Fitting a small helical binder to a Eubacteriales protein

How do you bind a surface where greasy side chains sit among charged and polar ones? Covering a leucine or a tyrosine can pay, but covering the lysine beside it may strip away water that something has to replace. That is the problem posed by our target, a predicted transcriptional regulator from Eubacteriales. Every structure and every change in binding here comes from computation, with nothing measured.

The target sequence is: MNFDSKIPIYLQLHNHFQKLILSGELAPGMPIPSFRKIASEAQVNTNTVQRAMISLVHEGLVGKETGKGYSVIKDQEKIMYRRQELVQYTTKQFLHAMKALGYDRQQIIEVVFQYSNDNSDYGFENRIPTKGKLAER

We start from this 69-residue minibinder: MSSTALEYLYSLLIIYSKSPEYDGEELVEDAREILEASDDEEGFKAFLKLYKKAKNPKDLKDLFFDEFI

Structure prediction before any mutation:
Amino acid sequence: MNFDSKIPIYLQLHNHFQKLILSGELAPGMPIPSFRKIASEAQVNTNTVQRAMISLVHEGLVGKETGKGYSVIKDQEKIMYRRQELVQYTTKQFLHAMKALGYDRQQIIEVVFQYSNDNSDYGFENRIPTKGKLAER
Amino acid sequence: MSSTALEYLYSLLIIYSKSPEYDGEELVEDAREILEASDDEEGFKAFLKLYKKAKNPKDLKDLFFDEFI
Repeated sequence: MNFDSKIPIYLQLHNHFQKLILSGELAPGMPIPSFRKIASEAQVNTNTVQRAMISLVHEGLVGKETGKGYSVIKDQEKIMYRRQELVQYTTKQFLHAMKALGYDRQQIIEVVFQYSNDNSDYGFENRIPTKGKLAER
Repeated sequence: MSSTALEYLYSLLIIYSKSPEYDGEELVEDAREILEASDDEEGFKAFLKLYKKAKNPKDLKDLFFDEFI
């Protein structure tokens, strides 16, 4: 992993695993790799990995069982709720950034539609033009 | 505050609101580290203002979201 020197390494590890859990790449109930394996692959000490995992336990996304190490929680509703919190945060930050650039609601919707089809990109180009198309830009 | 700092601070506030084992001294220390690394002394002062104003961890999270997010 490449770490930003301005952020504590344990928080960057926390966010990395959080997103793996919230995206479903680490499924509910899936075991977390050993601290030594994570530390070796990320080139950090195991104390940093442990701190990151403890913070994920505190957030409620990871559970530990005596003698078994750490795993993703099994409760999918808790995972979905936490994901919705991240979606709300990300959406608000996106909207603020776009409005700071002078985009109105309609322009924001059109940009999102265009970029969500970036590899096929014909969605906006194939739209039936309306009389006011230029005023919407 | 930078968008990177906001993201990490809000993650810390989620943890603070859910875990009594992550206390306010740890939160303030972690917030200081993030904001000093970004040379954002005014951001840290604003964070401390909210920390002192908040009634509890959940209230702090909500105040921060309303103010900065």

Each mutant is built on the best design so far, which we call the baseline, and compared with it. Substitutions are always in the binder.

We begin with I to Q at position 69, the binder's C-terminus. The isoleucine rests against target Y89 and K92, with a backbone hydrogen bond to H96. This mutant ranks worse. It has no reliable pose, so we can only infer that a polar amide replaces that nonpolar contact poorly.

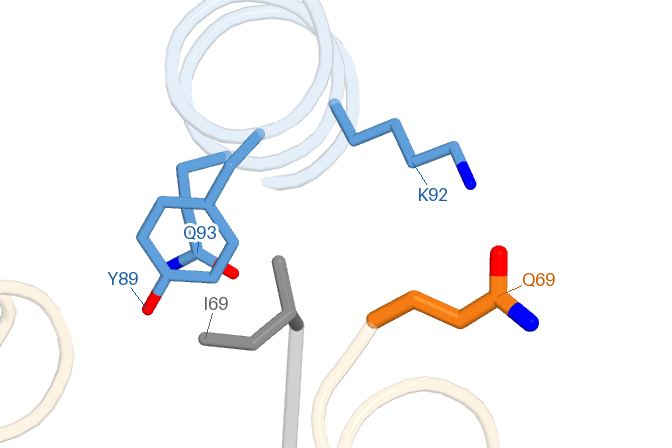
I to Q at position 69, with the old side chain gray, the new one orange, and target Y89, K92 and Q93 blue. The close-ups each come from a single predicted structure, whose polar contacts are dashed; a bond that most other predictions lack is treated as absent in the text.

Next is Y to R at position 8, in helix 1, where the tyrosine lies among target I7, L11, Q12 and N15. The calculation disfavors it. The resulting pose is uncertain, but a flexible, charged side chain plausibly suits this partly greasy patch less well.

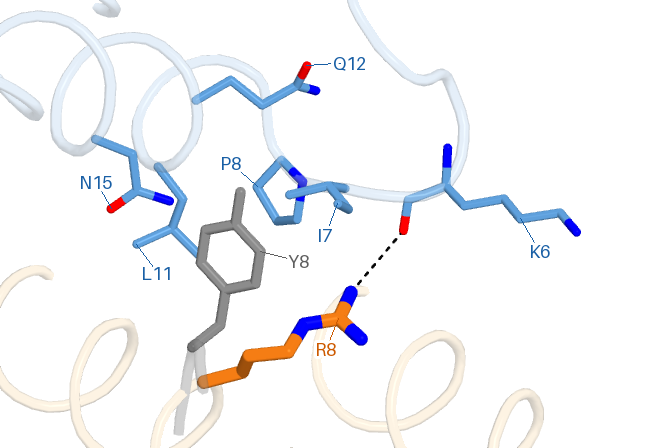
Y to R at position 8, with target residues including I7, L11, Q12 and N15.

Now we pair E to Y at position 21 with F to R at position 65. The loop glutamate touches and hydrogen-bonds to target H58, while the phenylalanine, in helix 4, leans on target K92. Together they are computed to be unfavorable. With no trustworthy pose and neither substitution tested alone, we cannot assign the blame.

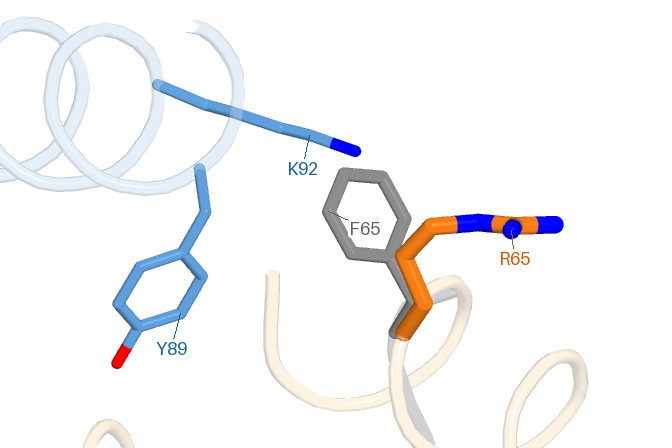
F to R at position 65, beside target Y89 and K92.

Consider K to N at position 18, a helix 1 lysine that contacts target E59. The ranking is about the same, and we keep the baseline. The asparagine hydrogen-bonds to target R82 and binder K61 gains a salt bridge to target E85, while binder E7 loses its packing against target Y89. These changes may roughly cancel.

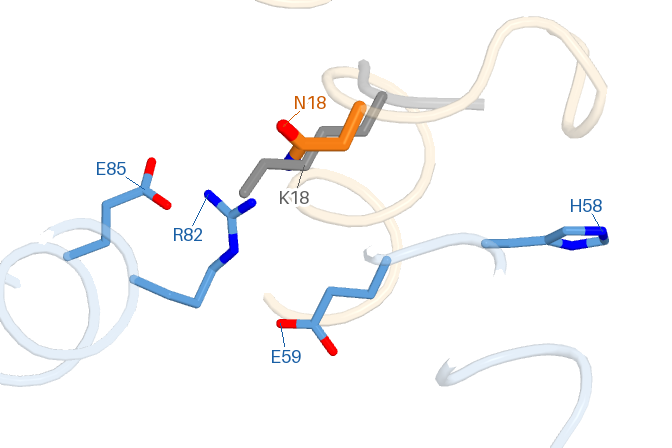
K to N at position 18, with target H58, E59, R82 and E85.

With Y to Q at position 8, we again replace the ring lying against target I7, L11, Q12 and N15. The mutant ranks worse. It cannot be placed with confidence, but since glutamine is neutral, charge alone seems insufficient to explain the losses here. The ring itself may matter.

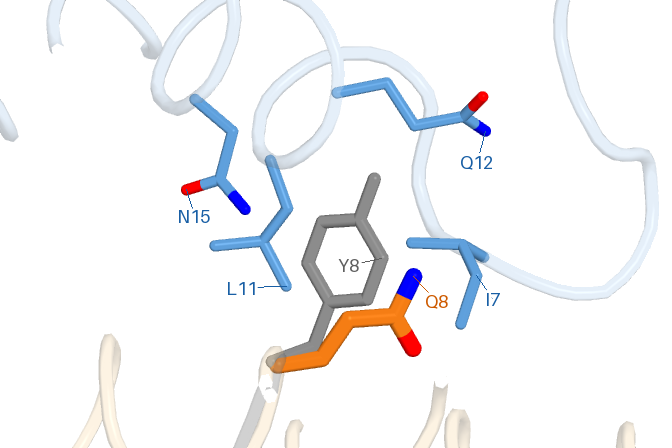
Y to Q at position 8, laid onto the earlier design's pose, with target I7, L11, Q12 and N15.

What about I to F at position 15? This helix 1 isoleucine sits against target H14. The substitution is disfavored by the calculation. No dependable pose emerges, though one reading is that the space cannot accommodate a larger, rigid ring.

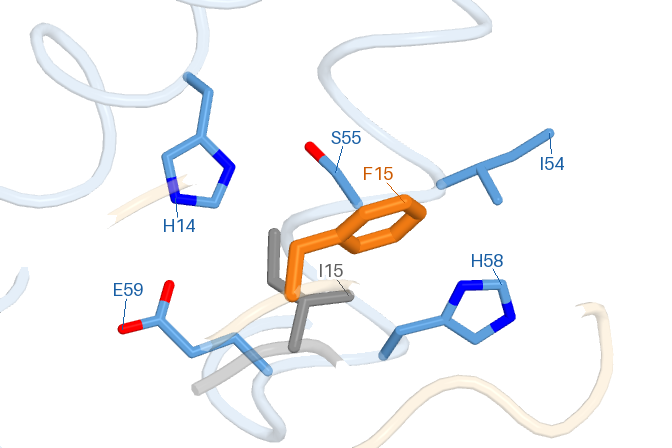
I to F at position 15, with target H14, I54, S55, H58 and E59.

Here we combine S to L at position 19 with I to Q at position 69. The loop serine touches target H58, and the isoleucine meets target Y89, K92 and H96. The pair ranks about level with the baseline and is not kept. The leucine stays against H58, while the glutamine only grazes H96. Binder I15 and D30 gain contacts with target S55 and P8, respectively, binder E26 forms a salt bridge with target R51, and binder E7 lets go of target Y89. Since the glutamine alone ranks worse, the leucine may be compensating.

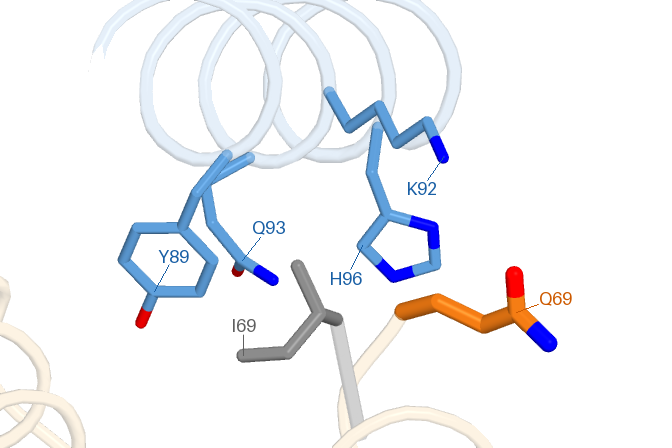
I to Q at position 69, with target Y89, K92, Q93 and H96.

Take I to F at position 69, again replacing the isoleucine beside target Y89 and K92. This is computed to be unfavorable. The pose is unresolved, but being hydrophobic is evidently not enough here, and size or shape probably counts too.

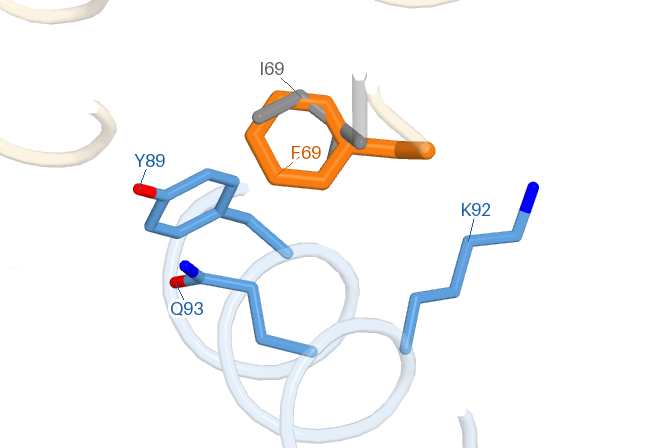
I to F at position 69, near target Y89, K92 and Q93.

We move to helix 2 for S to F at position 38, where the serine has no lasting contact with the target. The mutant ranks better and becomes the baseline. The phenylalanine reaches target K6 and I7, probably covering the isoleucine and the lysine's hydrocarbon stem. That appears to outweigh the packing lost between binder E7 and target Y89, and between binder E33 and target P8.

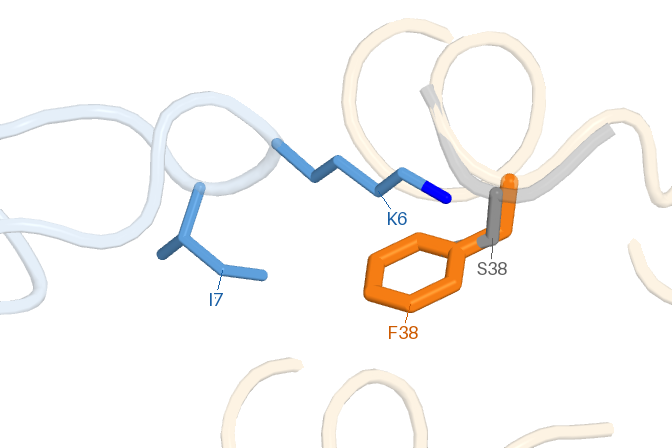
S to F at position 38, with target K6 and I7.

On that background comes Y to W at position 8, exchanging the tyrosine that meets target I7, L11, Q12 and N15. The calculation disfavors the exchange. We have no firm pose to inspect, but with arginine, glutamine and a larger aromatic all losing, the site seems to prefer tyrosine's particular size and shape.

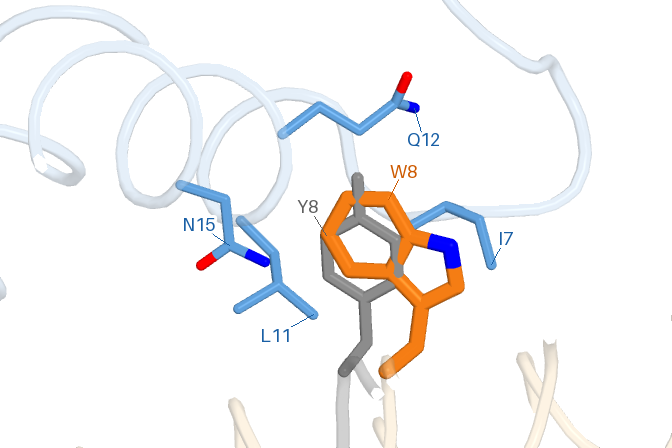
Y to W at position 8, with target I7, L11, Q12 and N15.

Next, F to M at position 65 replaces a ring that now contacts target Q88 and K92. The ranking is essentially unchanged, so phenylalanine stays. Methionine settles against target Y89 instead, suggesting that another sizable nonpolar side chain can find comparable packing.

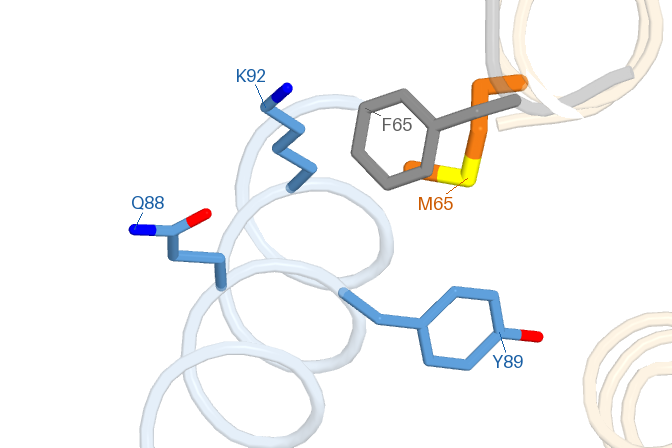
F to M at position 65, with target Q88, Y89 and K92.

Now try A to E at position 37, a helix 2 alanine touching target K6. The calculation favors this mutant, and we carry it forward. Glutamate still lies against K6, and their opposite charges may help, although no salt bridge appears. Binder D30 meanwhile loses its hydrogen bond to target Y10 and its salt bridge to target R51, so the contacts alone do not explain the gain.

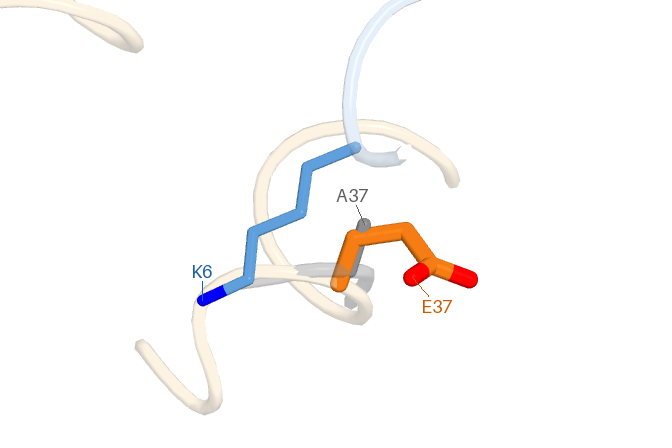
A to E at position 37, beside target K6.

We return to the terminus with I to V at position 69. In this baseline the isoleucine touches target Y89, K92 and Q93, with a backbone hydrogen bond to Q93. Valine ranks better and joins the baseline. It preserves those contacts and adds a backbone hydrogen bond to target H96. Elsewhere, binder L6 meets target Y89 and binder E21 regains its hydrogen bond to target H58. Perhaps the smaller branched side chain lets the terminus seat more comfortably.

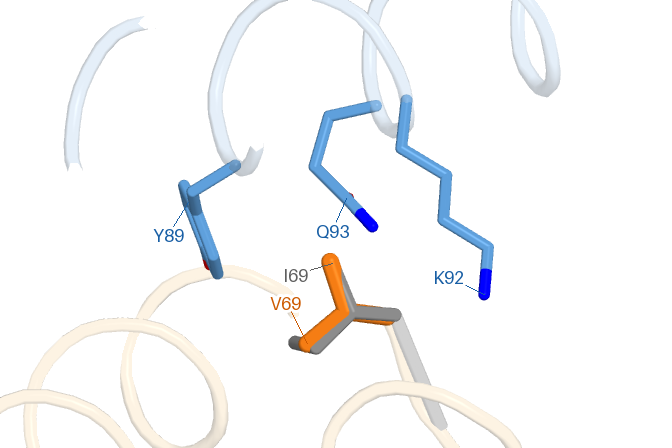
I to V at position 69, with target Y89, K92 and Q93.

Then comes E to Q at position 33, a helix 2 glutamate that now makes no persistent target contact. The substitution is computed to be unfavorable. Glutamine makes none either, and binder I34 gains a contact with target P8, which leaves the result unexplained. Longer-range electrostatics or helix stability could be involved.

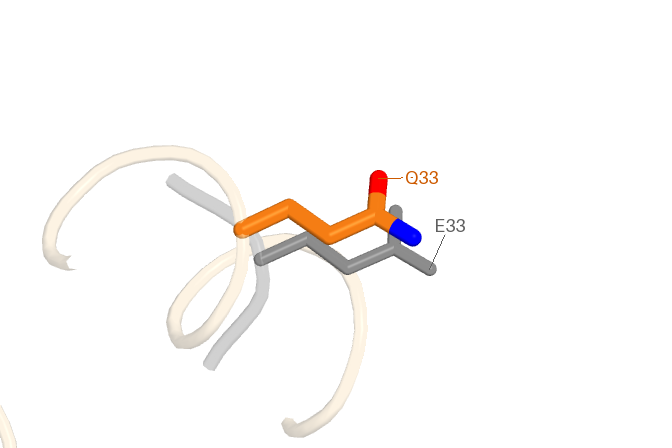
E to Q at position 33, with no target residue near enough to draw.

Consider I to Y at position 15, replacing the isoleucine against target H14. This mutant ranks far worse. Its placement is unreliable, but as with phenylalanine we may suspect crowding, possibly compounded by burying a hydroxyl.

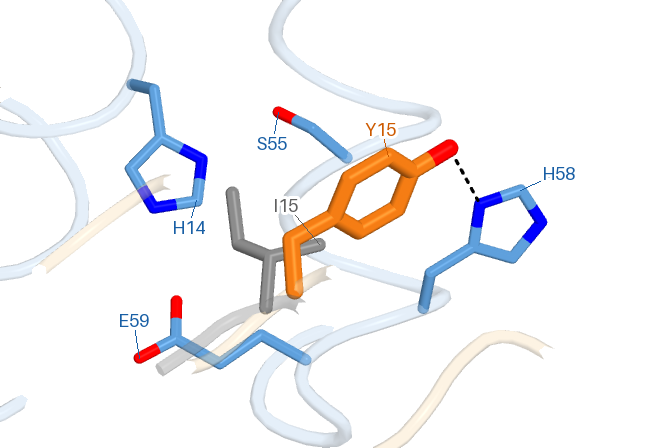
I to Y at position 15, with target H14, S55, H58 and E59.

Now we couple E to Y at position 7 with F to Y at position 68. The helix 1 glutamate has a salt bridge to target K19 and a backbone hydrogen bond to Y89, while the helix 4 phenylalanine just brushes target Q93. The pair is favored by the calculation, and both are kept. Binder Y7 gives up the salt bridge, retains the backbone bond, lies against target N15 and Y89, and hydrogen-bonds to N15. Binder Y68 still only skims Q93. Binder Y8 and S11 lose their interactions with target N15, and binder V69 loses its packing against Q93. The contacts point toward position 7, but neither substitution is tested alone, so the credit belongs to the pair.

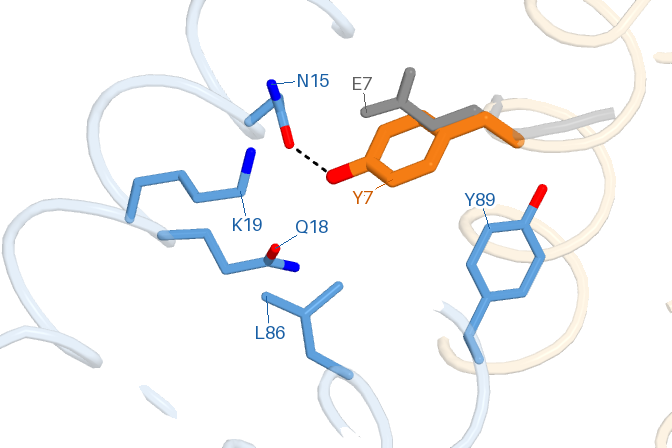
E to Y at position 7, with target N15, Q18, K19, L86 and Y89.

That mutant is the best overall, carrying Y7, E37, F38, Y68 and V69. It ranks far better than the start, and its interface is predicted with confidence.

Its sequence is: MSSTALYYLYSLLIIYSKSPEYDGEELVEDAREILEEFDDEEGFKAFLKLYKKAKNPKDLKDLFFDEYV

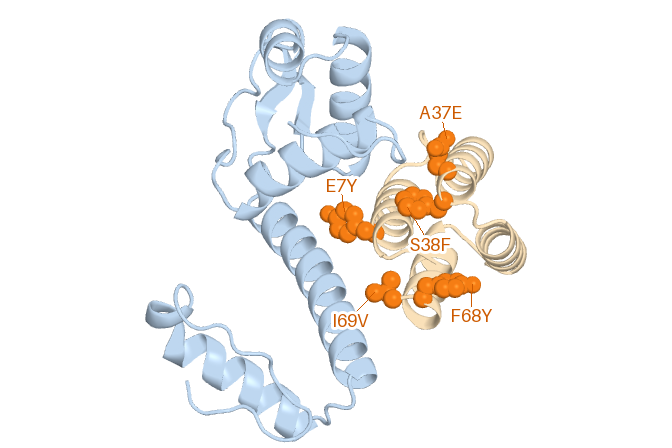
The whole final complex, with the target pale blue, the binder pale orange, and side chains that differ from the start as orange spheres.

So what does this target want? The predictions favor an interface carried by binder helix 1, with tyrosine at position 8 against target I7, L11 and Q12, and isoleucine at 15 against target H14. They also favor tyrosines at 7 and 68 as a pair, the former reaching target N15 and Y89. In helix 2 they favor phenylalanine at 38 over target K6 and I7, with glutamate beside it at 37. Around target Y89 and K92, they accept phenylalanine or methionine at 65 and prefer a small, branched valine at 69. They advise against arginine, glutamine or tryptophan at 8, aromatic rings at 15, phenylalanine or an uncompensated glutamine at 69, and trading the glutamate at 33 for glutamine.